The binder covers a largely helical surface on its target, a predicted transcriptional regulator from Gemmiger. Aliphatic and aromatic side chains make up much of this surface, with charged and polar groups among them.

Target sequence: MKKQNSLYRMTTSEMQIMTYLWNSKEPAIASQIVSDLIPTQNCTWKPRSVFTILKSLSEKDLIHDVGYVRTGKTYSRKFAPKVSRAEYLAMQVMNELPDQELPEFLEFFQGKVG

Starting minibinder, 65 residues: QYSEARVERRAPSPFYRALNRIYRRFRRQLREEGEDVGPEPTDLEVLEALGEAAAALLRLLRRRQ

At the start, binder helix 2 runs from target F105, past V93 and L89, to M15 and W22. Helix 3 meets target A90, M94, L106 and F109, while helix 1 reaches target F108. All structures and binding effects here are computed, and however reasonable they look, none has been measured.

## Variant 1: Y16F and E33A

For Y16F with E33A, both in helix 2, the prediction is that binding is sharply up. Binder Y16 has no stable partner, whereas F16, lacking the hydroxyl, rests against target F108. Binder A33 keeps target Q16, trades T19 for M15 and forms a backbone hydrogen bond to N42. Both mutations remove polar groups near hydrophobic surface, which may explain the gain, though neither is tested alone. This variant becomes the current lead.

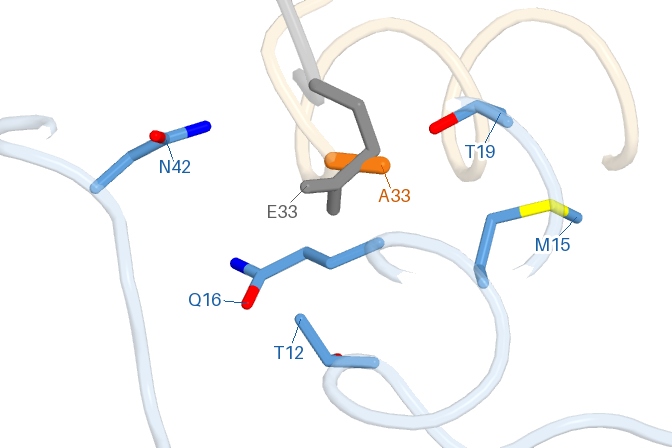
E33A near target M15, Q16, T19 and N42, with the old side chain gray, the new one orange and target residues blue. Only one of the repeated predictions is pictured each time, with dashes for its possible hydrogen bonds; the text goes by what most predictions agree on, which may be fewer bonds.

## Variant 2: F15V and A33I

In silico, F15V with A33I lowers affinity far below that of the current lead. In helix 2, binder F15 spans target L97, E101, E104 and F105, but valine reaches only F105, and neighboring binder F16 loses target F108. Binder I33 adds target T19. The lost aromatic coverage is a likely cause, although I33 may contribute.

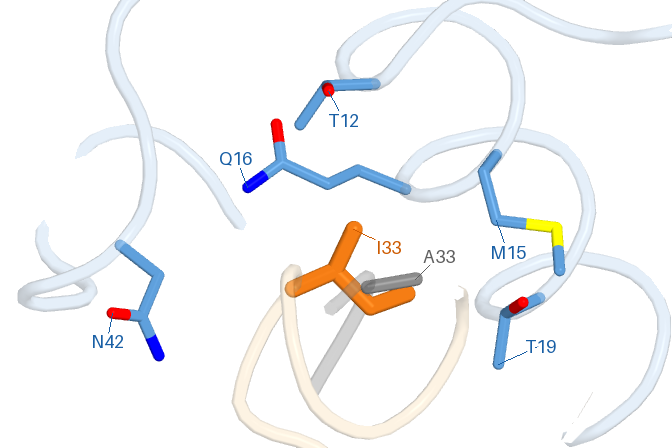
A33I beside target M15, Q16, T19 and N42.

## Variant 3: L58E

The computed outcome for L58E, against the current lead, is a wash. This helix 3 position exchanges packing against target L106 for a hydrogen bond to Q110, plausibly an even trade. Leucine stays.

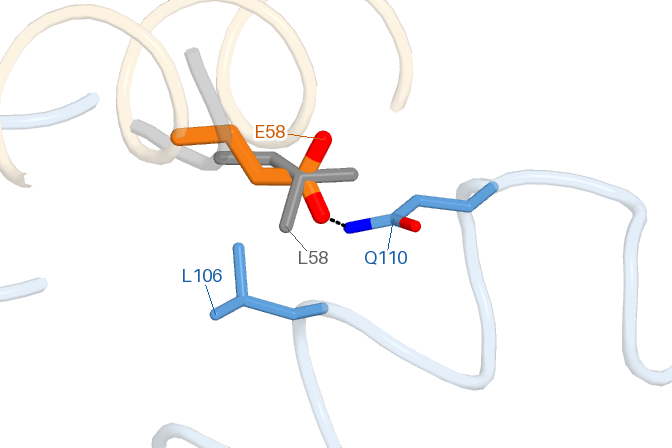
L58E with target L106 and Q110.

## Variant 4: L57W

The model says L57W weakens the interface. From helix 3, binder L57 nestles against target M94, F105 and L106. Tryptophan gains target A90 but loses F105, suggesting that its broad, rigid ring fits this spot less well.

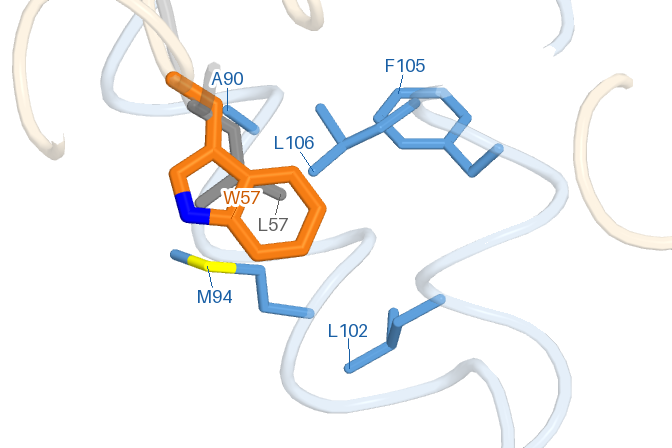
L57W among target A90, M94, F105 and L106.

## Variant 5: L57P and L58Y

With L57P and L58Y, predicted binding is far down. Binder P57 holds none of leucine's hydrophobic contacts, and Y58 gives up target L106 for a hydrogen bond to Q110. Proline also lacks a backbone amide hydrogen and may distort helix 3, but its effect is not isolated.

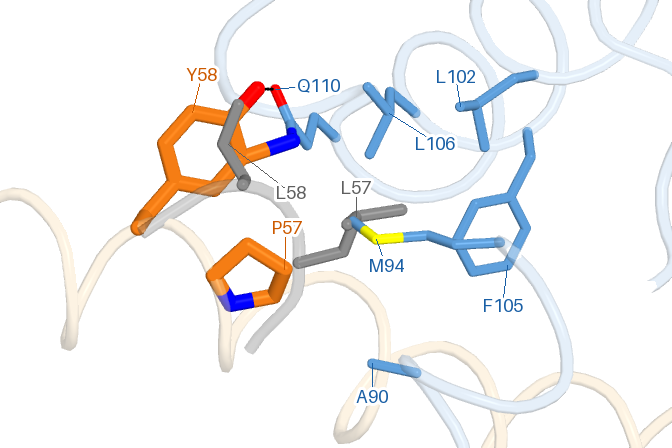
L57P and L58Y near target M94, F105, L106 and Q110.

## Variant 6: E35R

The modelled affinity of E35R declines relative to the current lead. Binder E35, in a loop, touches target T19, hydrogen-bonds to N23 and forms a salt bridge with R85. Arginine keeps the hydrogen bond but puts a positive charge beside target R85, probably turning attraction into repulsion.

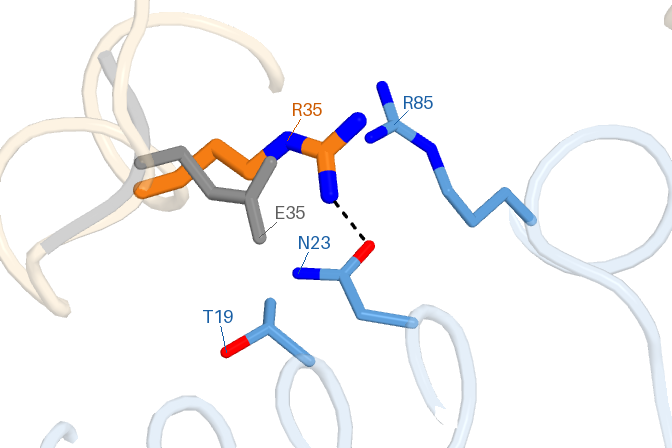
E35R with target T19, N23 and R85.

## Variant 7: Q29R and L47P

The predicted result for Q29R with L47P is a large loss. In helix 2, binder R29 retains glutamine's contacts and adds a hydrogen bond to the backbone of target T11. Binder P47 loses leucine's contact with target F109 and may disturb helix 3, making it the likelier, though unproven, cause.

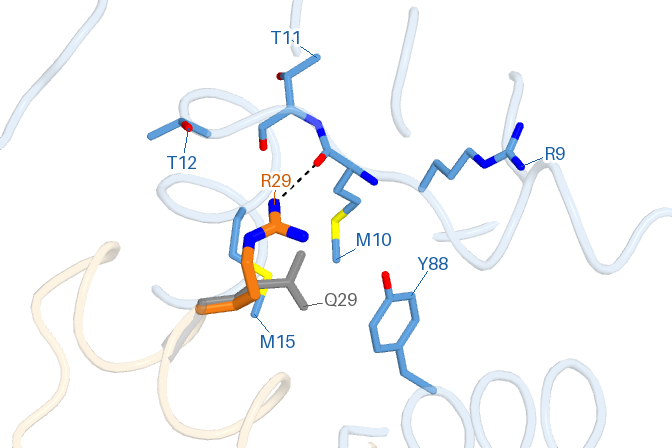
Q29R near target R9, M10, T11 and M15.

## Variant 8: L19F and L50T

According to the model, L19F with L50T weakens the interface. In helix 2, binder F19 keeps target V93 and gains L89 but loses L97 and F105. In helix 3, binder T50 lets go of target F109. Either change in hydrophobic packing could be responsible, and the pair is set aside.

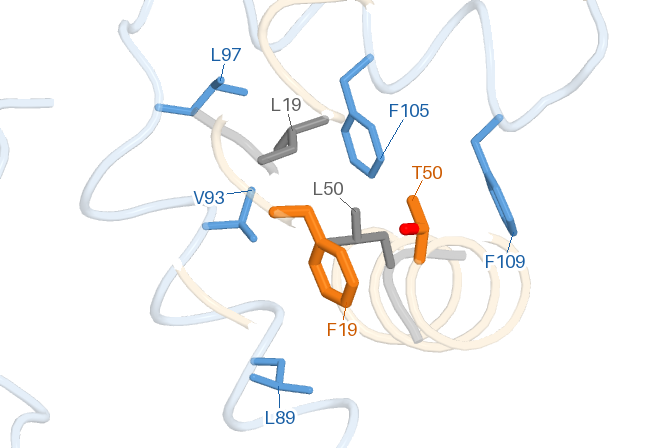
L19F and L50T among target L89, V93, L97, F105 and F109.

## Variant 9: R6E and L50G

For R6E with L50G, computed binding is up. Binder position 6, in helix 1, has no lasting target contact before or after, and G50 only grazes target F109, where leucine packs. Elsewhere, binder R10 and S13 settle against target F108, with R10 hydrogen-bonding to its backbone, while binder L19 loses target V93 and L97. Removing bulk may let the binder sit differently, although the charge reversal could also matter. This variant becomes the current lead.

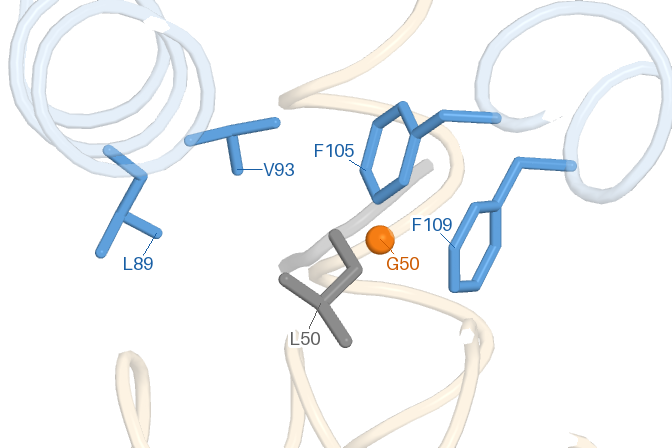
L50G near target L89, V93, F105 and F109.

## Variant 10: L19F

In silico, L19F improves affinity over the current lead. Binder L19 now touches only target F109, whereas phenylalanine also reaches L89 and F105. The same mutation accompanies a predicted loss in variant 8, so either T50 is the liability there or the ring needs a setting such as the room G50 leaves. F19 joins the current lead.

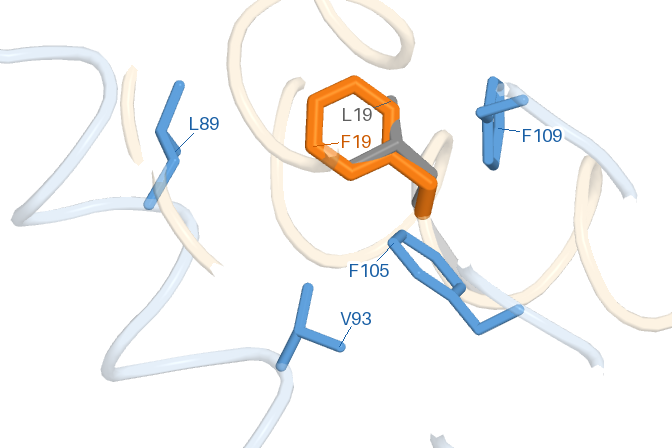
L19F among target L89, V93, F105 and F109.

## Variant 11: R10W and A53L

Against the current lead, R10W with A53L is a heavy predicted loss. Binder W10 touches target F108 and K112 but forfeits arginine's hydrogen bond to the F108 backbone. In helix 3, binder L53 presses on target L89, A90 and F105, while binder F19 loses target L89. Crowding, the missing hydrogen bond or both may be to blame.

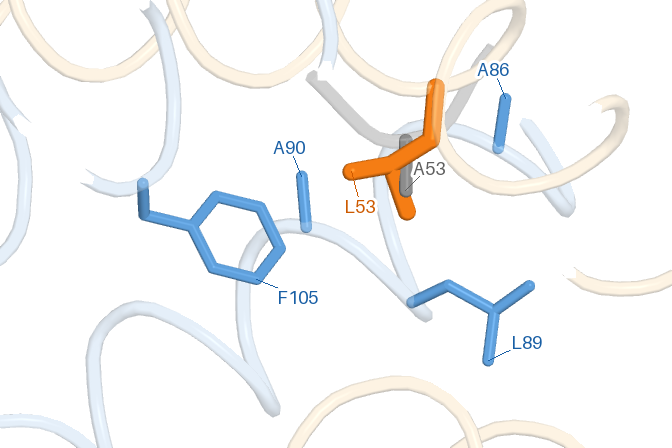
A53L beside target A86, L89, A90 and F105.

## Variant 12: E52D

The model says E52D leaves the interface about as strong as before. Either acid only brushes target A86 from helix 3, so side-chain length appears to matter little. Glutamate is retained.

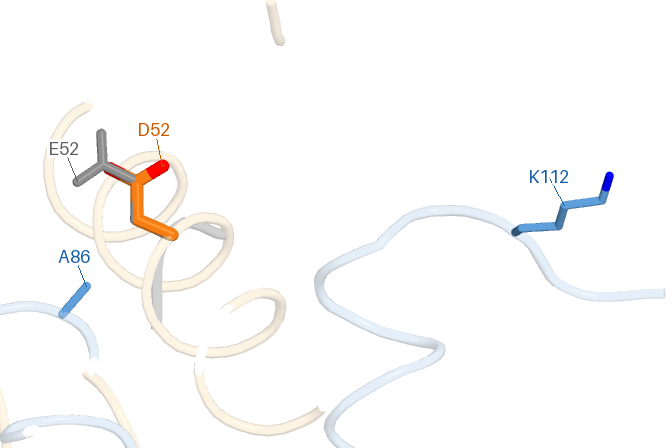
E52D with target A86 and K112.

## Variant 13: G50F

With G50F, expected binding is steeply down. The new ring contacts target F105 and F108, but binder F15 and F16 lose target F108, and binder F19 loses target F105. It seems to compete for surface that helix 2 already covers.

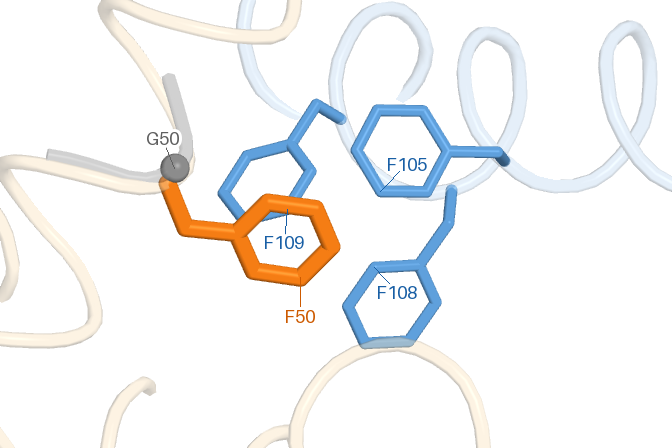
G50F near target F105, F108 and F109.

## Variant 14: R64Y

The computed affinity of R64Y is on par with the current lead. Near the end of helix 3, binder R64 scarcely reaches target M94, and tyrosine finds no regular partner, consistent with a peripheral position. The mutation is not kept.

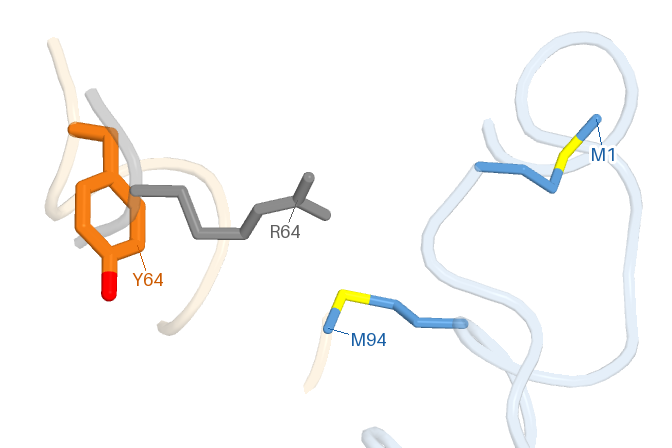
R64Y with target M1 and M94.

## Variant 15: G51D

The predicted outcome for G51D is neither gain nor loss. In helix 3, glycine skims target F109, and aspartate only skims F109 and Q110. The added charge probably stays exposed to solvent. Glycine remains.

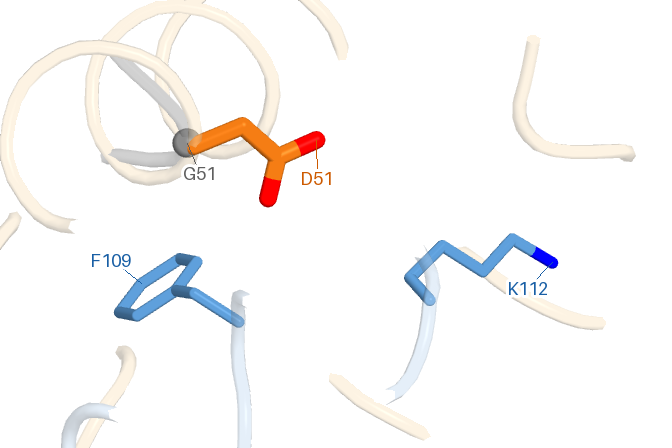
G51D near target F109 and K112.

## Variant 16: F15P and G50Q

In the model, F15P with G50Q weakens the interface. Binder P15 keeps target E104 and F105 but loses F108. Binder Q50 reaches target F105 and F108, while binder F16 and F19 lose target F108 and F109, respectively. This resembles the displacement seen with G50F, though proline may share the cost.

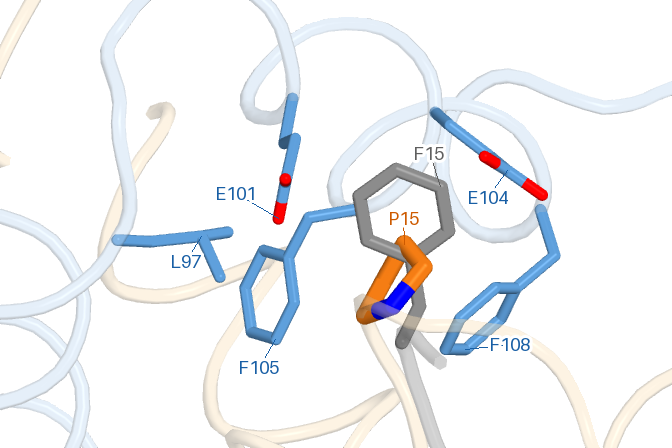
F15P beside target E104, F105 and F108.

## Variant 17: Y2W and I22F

For Y2W with I22F, predicted binding is down. Binder position 2, in a loop, makes only glancing contact with either ring. In helix 2, binder F22 keeps target V93 and E96 but loses Q92, and binder L30 loses target M15. A poorer fit at position 22 is plausible but untested alone.

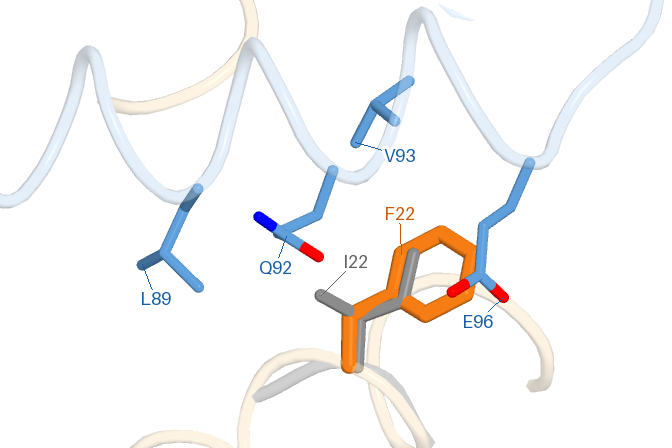
I22F among target L89, Q92, V93 and E96.

## Variant 18: F19R and L30F

In silico, F19R with L30F falls far below the current lead in affinity. In the lead, binder F19 lies against target L89, F105 and F109, and binder L30 against target M15. The variant cannot be placed reliably on the target, so no new contacts explain the result. Burying arginine's charge among hydrophobic residues would, however, be expected to be costly.

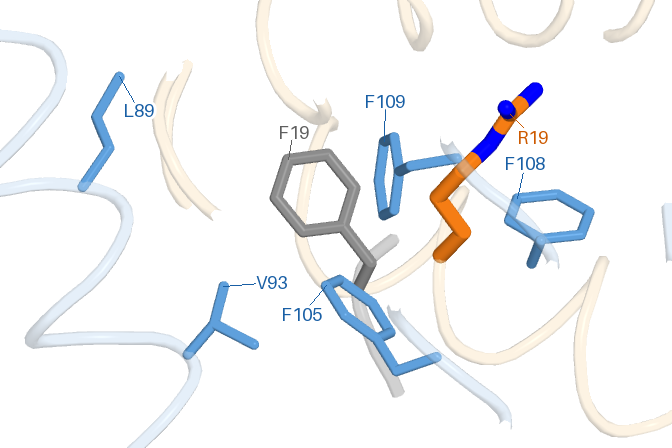
F19R with target L89, V93, F105, F108 and F109.

## The resulting design

The best design overall is variant 10, which carries R6E, Y16F, L19F, E33A and L50G. Its interface is modelled with confidence, and its predicted binding is far better than that of the start.

Final sequence: QYSEAEVERRAPSPFFRAFNRIYRRFRRQLREAGEDVGPEPTDLEVLEAGGEAAAALLRLLRRRQ

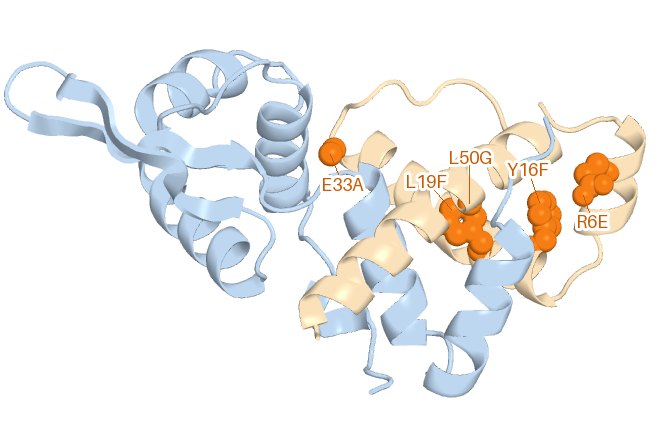
The whole final complex, with the target pale blue, the binder pale orange and side chains that differ from the start as orange spheres.

The predictions favor a binder that covers target F105, F108 and F109 with aromatic rings from helix 2, here F15, F16 and F19, with the most direct evidence for F19. Binder I22 and F26 extend this hydrophobic face toward target V93 and W22, and leucine suits binder position 57 better than tryptophan. Among polar positions, glutamate is preferred to arginine at binder 35, near target R85, although the final model lacks that salt bridge. Binder R10 hydrogen-bonds to the target backbone, and binder R25 and R59 pair with target E96 and E87.

The favored design also stays small at binder positions 33, 50 and 53, most clearly at 50, while positions 51, 52, 58 and 64 tolerate the substitutions tried. The predictions argue against bulk that displaces the helix 2 rings and, on the evidence of paired mutations, against proline in helix 3 or a charge at binder position 19.